Client: What is the target, and where does the binder sit? Here are the starting sequences.

Target: PIVGLGVRGPHGFFLGTDHGLGWETEALDSTFRFYLAPSASRKDRKHGFEGSDKLRGMGEIKSRAQIGMDAETTLGPVTLSATLAHAFKKSGDSDVGSAYTMLTLGAGATVYEGAAGLVSVALSGTFGDGNYMRTWYGVSARQSANSGYRRYSPKGGLESVGLGATWTLP

Binder: LFFAATIINKNGKMVVLLQLYINLIPYSDDDLDPDQKELIQEMFEEPMKQKMEEQVEELEEELEEEQ

The predicted pose of the binder on its target:
């Protein structure tokens, strides 16, 4: 197991196990972070003793270098956030190796604080550019031939929304 | 649509985290047949897990900072 380690130098530089190499600064009652980290991946088969046919033939989305920027600000009881991330091209991966960009926007607030503890809620939305959407949700001609799924080329836009709630017990 | 409940116990605090994520692609593209919609939901599973894990990590970091 990795103990969470970080080194902070002058001017907000950091290197840590959770967020890679980056730089953090505070301005205008806000926190900004810039970082370099590996991107997400997706397997096209189950690990272990059983396989799944649902993604068979689609190819693996491999992790690659990704840069990102986070911004967070607090306005009274509300916290607003934005994350912009760009994953670089992964050479040797013709169907899912394109560079892509995604944006996540979020807002959260504490809605109860009392004897039963503290309750907060949050809302988020994730947007992807065309390459992001095609990488994660598209089916190329080669992928179609190998998987049997119909070809599909989604456009950039809103991928998903998220809702969250936390309850901190007293 | 994906729902999860996570219990985090860190620094003497217990936190229950409830998360719901909805992929909107099947609802915004009229050309999809049912098999394609099912595939898109399967493809969403990994991005959604990454989003959920990031939220858990962020909450754990916040709990450590409060001590």
């Amino acid at each position: 197991p990795i103990v969470g380690l970080g080194v902070r130098g002058p001017h907000g530089f950091f290197l840590g196990t959770d967020h890679g190499l980056g730089w953090e600064t505070e301005a205008l009652d806000s926190t900004f972070r810039f970082y370099l980290a590996p991107s997400a991946s997706r397997k096209d088969r189950k690990h272990g003793f059983e396989g799944s046919d649902k993604l068979r033939g689609m190819g693996e989305i491999k992790s690659r270098a990704q840069i990102g920027m986070d911004a967070e600000t607090t306005l009274g009881p509300v916290t607003l956030s934005a994350t912009l991330a760009h994953a670089f091209k992964k050479s040797g991966d013709s169907d899912v190796g394109s560079a892509y960009t995604m944006l996540t926007l979020g807002a959260g607030a504490t809605v109860y604080e009392g004897a039963a503890g503290l309750v907060s809620v949050a809302l988020s939305g994730t947007f992807g550019d065309g390459n992001y959407m095609r990488t994660w949700y598209g089916v190329s001609a080669r992928q179609s031939a190998n998987s049997g799924y119909r070809r599909y080329s989604p456009k950039g836009g809103l991928e998903s929304v998220g809702l969250g709630a936390t309850w901190t017990l007293p | 649509l994906f729902f999860a409940a996570t219990i985090i116990n860190k620094n003497g605090k217990m936190v229950v985290l409830l998360q719901l994520y909805i992929n909107l692609i099947p609802y915004s593209d009229d050309d999809l047949d049912p098999d394609q919609k099912e595939l898109i939901q399967e493809m969403f599973e990994e991005p959604m897990k990454q989003k959920m894990e990031e939220q858990v990590e962020e909450l754990e970091e916040e709990l450590e900072e409060e001590q």

Consultant: The target is a MipA/OmpV family protein from Pseudomonadota. The binder pairs a strand with the target's Glu159 to Leu169 stretch, while its loop and helix cover a patch around the target's Tyr137 and Tyr152. Every structure and binding verdict here is computed, and none is measured.

Client: What does F44W do to the binder?

Consultant: Predicted binding is unchanged, so the start remains the running best. Like Phe44, tryptophan rests against target Tyr137 and Ser160. It adds a hydrogen bond to the target's Glu159 backbone, but binder Asp29 loses its bond to target Tyr152.

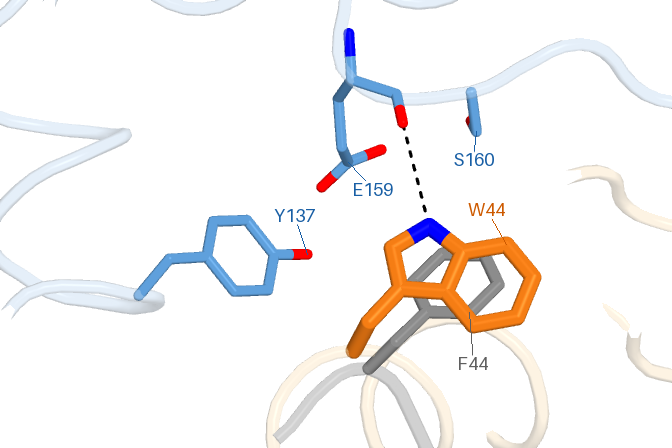
F44W beside target Tyr137, Glu159 and Ser160, with the old side chain gray, the new one orange and target residues blue. Dashes in these pictures mark polar contacts in a single prediction; the description keeps to bonds found in a majority of the models.

Client: And I22V with L59I?

Consultant: The mutant is about as likely to bind, by the model, and is set aside. Strand position 22 bonds to target Val161 through its backbone, which valine does equally well. Helix position 59 only grazes target Thr166 either way.

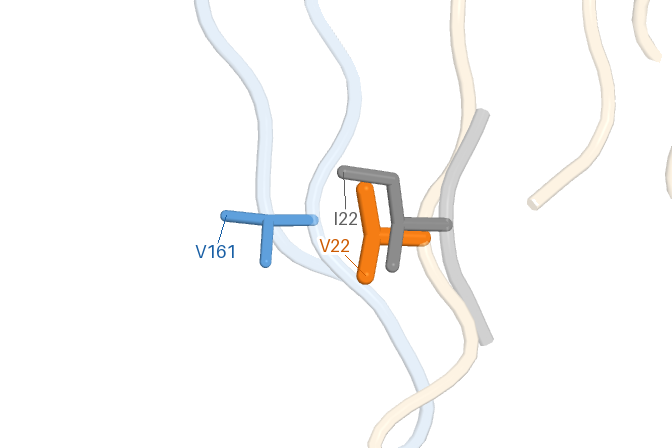
I22V beside target Val161.

Client: What about L24P?

Consultant: It makes no predicted difference and is not kept. Proline lacks an amide hydrogen, and the backbone bond to target Glu159 goes, along with contact to target Ser160 and Val161. It still touches target Leu158 and Glu159, so this loop position seems forgiving.

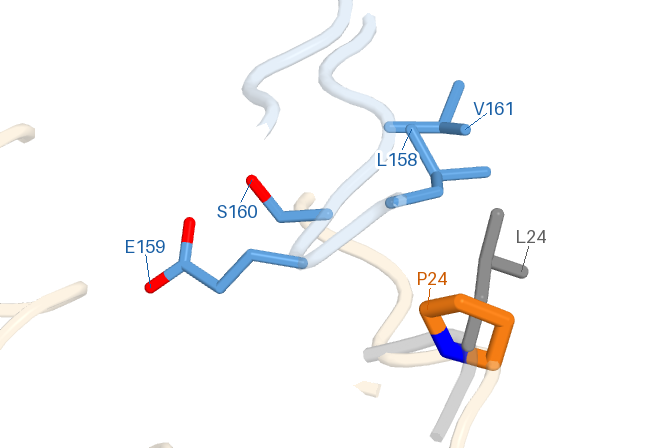
L24P with target Leu158, Glu159, Ser160 and Val161.

Client: How does P47L fare?

Consultant: It is predicted to strengthen binding and becomes the running best. Both residues lie against target Trp136, but leucine offers more hydrophobic surface and, unlike proline, supports a helix's backbone bonding. Either could explain the gain. Nearby, binder Met43 gains contact with target Leu55.

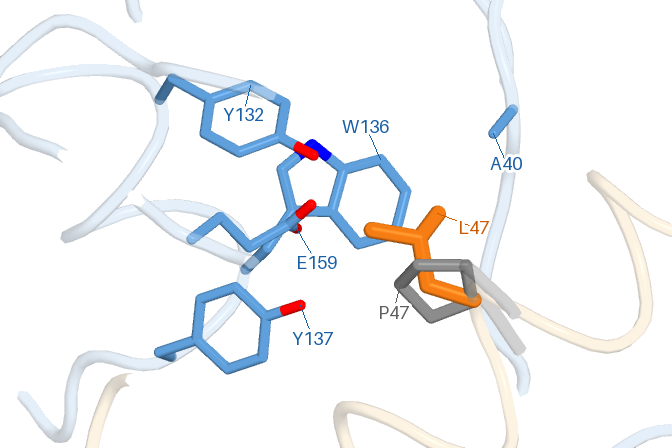
P47L with target Ala40, Tyr132, Trp136 and Tyr137.

Client: What about L18I with L24M?

Consultant: Predicted binding stays level, and neither is adopted. Position 18 keeps its backbone bond to target Ala165. Met24 extends leucine's contacts with target Leu158 and Ser160 to Glu159 and Val161, while binder Tyr21 slips off target Gly162.

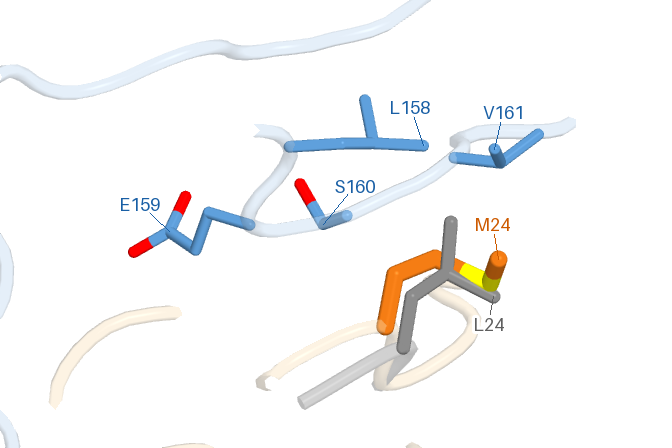
L24M with target Leu158, Glu159, Ser160 and Val161.

Client: And E38R, E53D and E54D together?

Consultant: The model finds this mutant no more or less likely to bind, so it is dropped. Arg38 gives up glutamate's salt bridge to target Lys54, Asp53 has no lasting contact, and Asp54 sits near the like-charged target Asp18. That bridge appears dispensable.

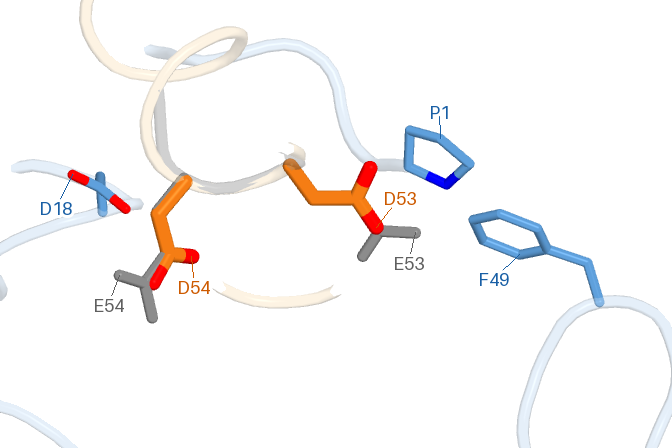
E53D and E54D near target Asp18 and Phe49.

Client: What comes of L20I, M43L and E60Q?

Consultant: Binding is predicted to hold steady, and the running best stands. Ile20 keeps the backbone bond to target Leu163 but loses leucine's packing there. Leu43 matches methionine against target Arg42, Leu55 and Tyr137. Gln60 adds contacts with target Ile2 and Val3, to no net benefit.

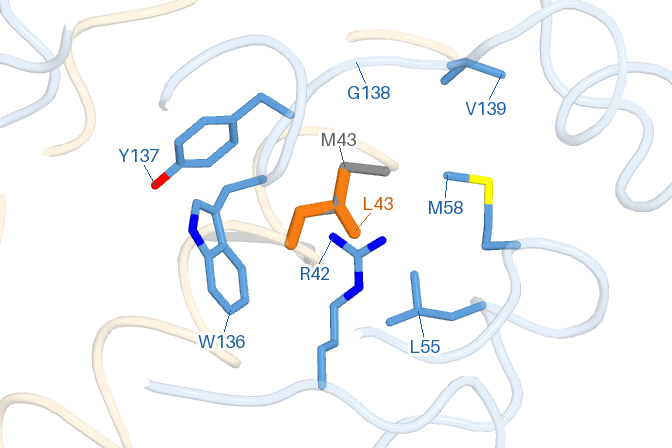
M43L with target Arg42, Leu55 and Tyr137.

Client: What about V15A?

Consultant: It neither strengthens nor weakens predicted binding, and valine stays. The smaller alanine only brushes target Thr168, which valine leans on, while binder Leu59 gains contact with target Thr166.

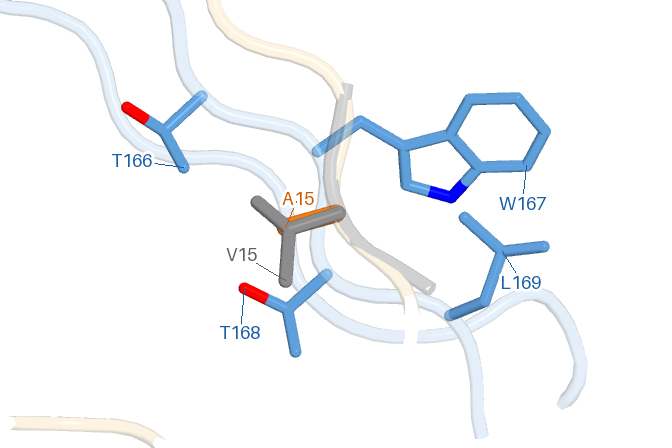
V15A with target Thr166, Trp167, Thr168 and Leu169.

Client: And E60Q alone?

Consultant: The prediction does not move, so it is left out. Glutamine keeps glutamate's hydrogen bond to the target's Gly4 backbone, suggesting that the charge is unnecessary.

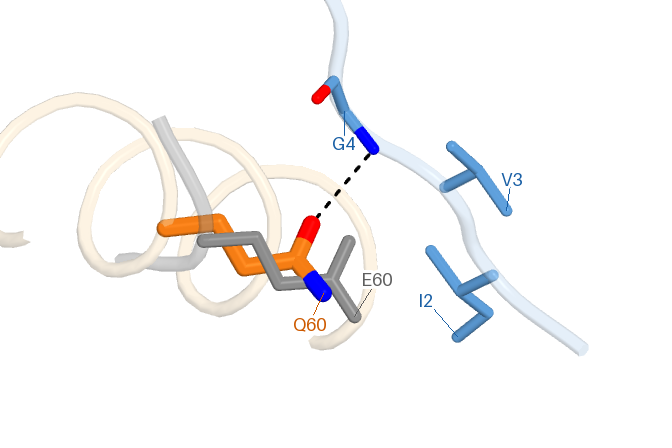
E60Q with target Ile2, Val3 and Gly4.

Client: How about V16I, L20F and E58D?

Consultant: This mutant is about equally likely to bind, by the model, and is passed over. Ile16 adds target Leu169 to valine's contact with target Trp167, Phe20 loses packing against target Leu163, and Asp58 gains a hydrogen bond to target His19. Both strand positions keep their backbone bonds.

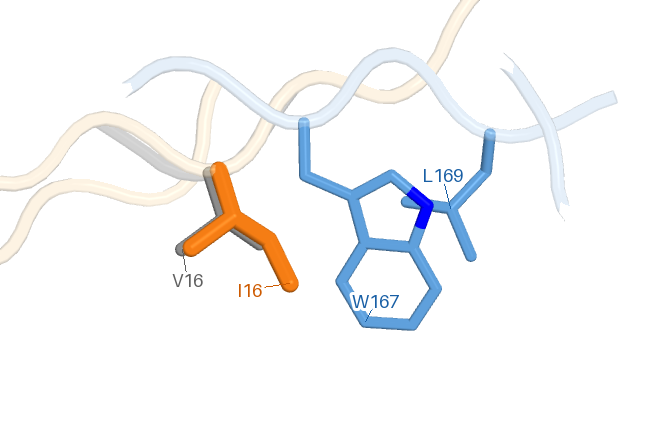
V16I with target Trp167 and Leu169.

Client: What do I40F, F44R and M48H do?

Consultant: They are predicted to weaken binding greatly and are discarded. Phe40 still meets target Tyr152, and position 48 remains marginal. Arg44 keeps target Tyr137 but loses Ser160, and binder Leu32 leaves target Tyr152. A charge in place of a packed aromatic ring is a plausible cause, though no mutation is isolated.

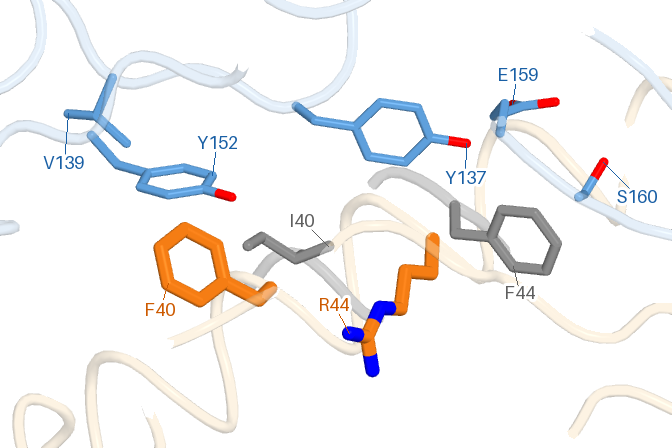
F44R and I40F with target Tyr137, Tyr152 and Ser160.

Client: And I25H, Q36F and E46P?

Consultant: The mutant is less likely to bind, by the model, and is not kept. His25 brings polarity to target Met133 and Tyr137. Phe36 trades glutamine's hydrogen bonds with target Arg150 and Arg151 for contact with Tyr152, and binder Asp33 loses its salt bridge to target Arg150. Pro46 loses target Gly51 and Ser52 and may distort the helix. Any of these could contribute.

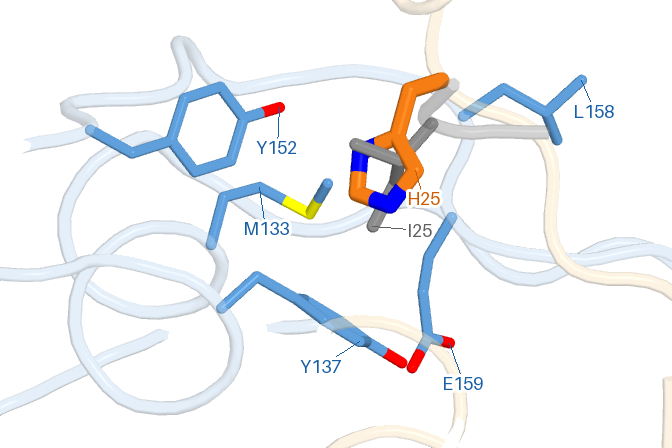
I25H with target Met133, Tyr137 and Glu159.

Client: What about L18I with S28L?

Consultant: The pair is predicted to strengthen binding, giving a new running best. Ile18 keeps the same backbone bond to target Ala165. Ser28 has no stable partner, whereas leucine reaches target Leu158. That hydrophobic pairing is the likelier cause, although S28L is not tested alone.

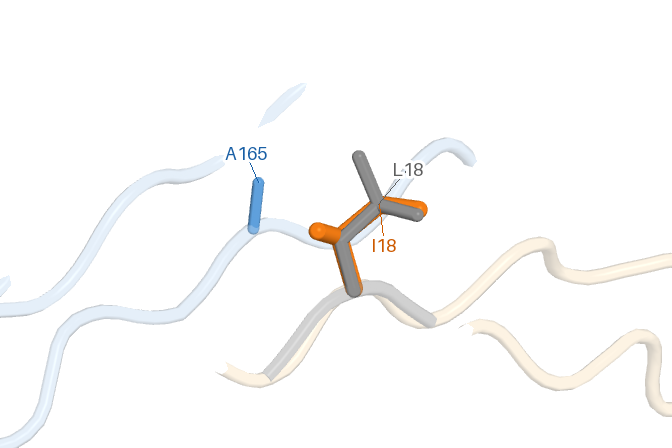
L18I beside target Ala165.

Client: How does V15A do on this background?

Consultant: Predicted binding is unaffected, so valine remains. Alanine again loosens contact with target Thr168 as binder Leu59 meets target Thr166, which may compensate.

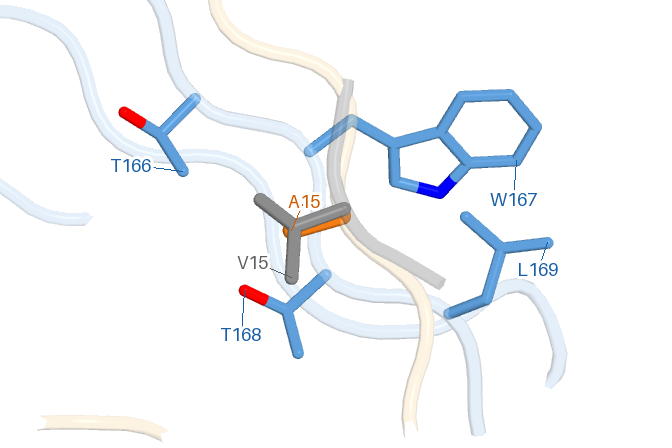
V15A with target Thr166, Trp167, Thr168 and Leu169.

Client: And L24M by itself?

Consultant: The model sees no change in the likelihood of binding, and it is not adopted. Methionine again adds target Glu159 and Val161, but binder Ile25 loses contact with target Glu159.

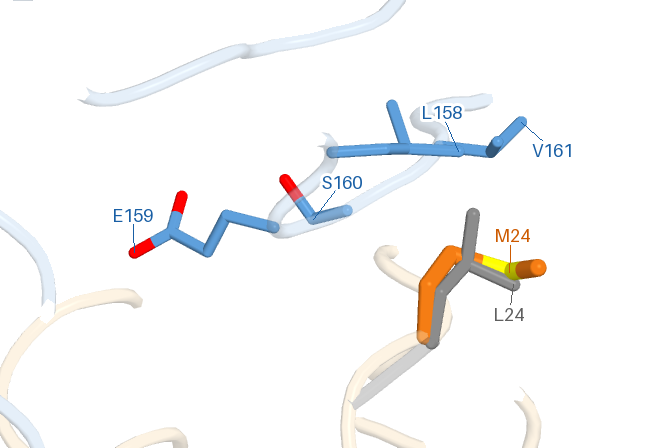
L24M with target Leu158, Glu159, Ser160 and Val161.

Client: What about L1M, F2L and L24M together?

Consultant: This mutant is more likely to bind, by the model, and becomes the running best. Met24 makes the same contacts as it does alone, and positions 1 and 2 have no lasting target contact before or after. Binder Val15 gains target Thr166, but the contacts do not really explain the improvement.

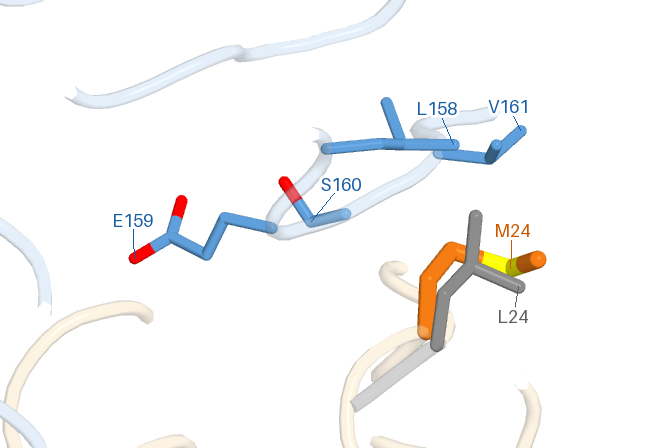
L24M with target Leu158, Glu159, Ser160 and Val161.

Client: And V16I on its own?

Consultant: Binding is predicted to stay the same, so it is left out. Isoleucine repeats valine's backbone bond and side-chain contact with target Trp167, and its extra carbon finds no new partner.

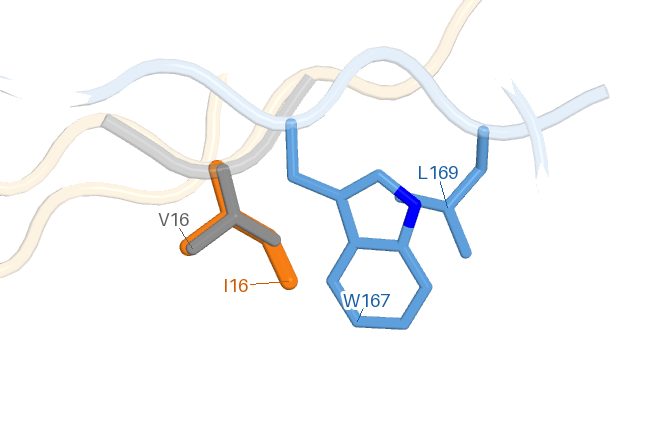
V16I with target Trp167 and Leu169.

Client: Which design is best overall?

Consultant: The one carrying L1M, F2L, L18I, L24M, S28L and P47L. By the model, it is far more likely to bind than the start, and its interface is confidently predicted.

Final binder: MLFAATIINKNGKMVVLIQLYINMIPYLDDDLDPDQKELIQEMFEELMKQKMEEQVEELEEELEEEQ

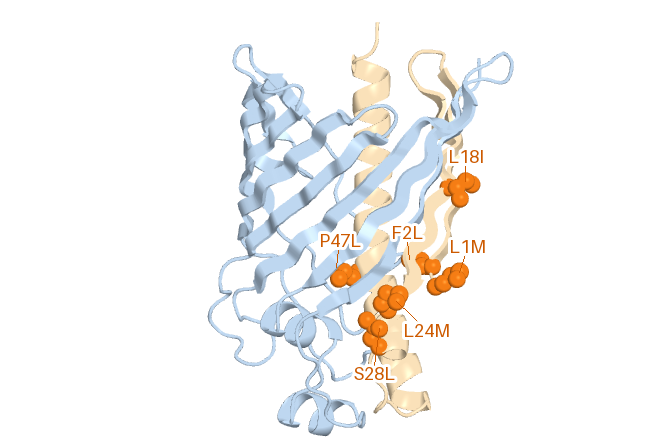
The whole final complex, with the target pale blue, the binder pale orange and side chains that differ from the start as orange spheres.

Client: So what does this target want from a binder?

Consultant: The predictions favor a strand whose even positions from 14 to 22, with loop position 24, bond to the target's backbone from Leu169 to Glu159. Similar hydrophobic side chains swap freely along it, with little gain.

They also favor hydrophobic coverage beside that strand: leucine at binder position 47 against target Trp136, probably leucine at 28 against target Leu158, Ile25 against target Met133 and Tyr137, and an aromatic residue at 44 against target Tyr137. Around these, binder Asp33 and Gln36 give target Arg150 polar partners, and binder Glu46 bonds to the target's Gly51 backbone.

Avoid proline at 47. With less certainty, since these mutations come in groups, avoid proline at 46, charged or polar residues at 44 and 25, and the loss of hydrogen bonding at 36.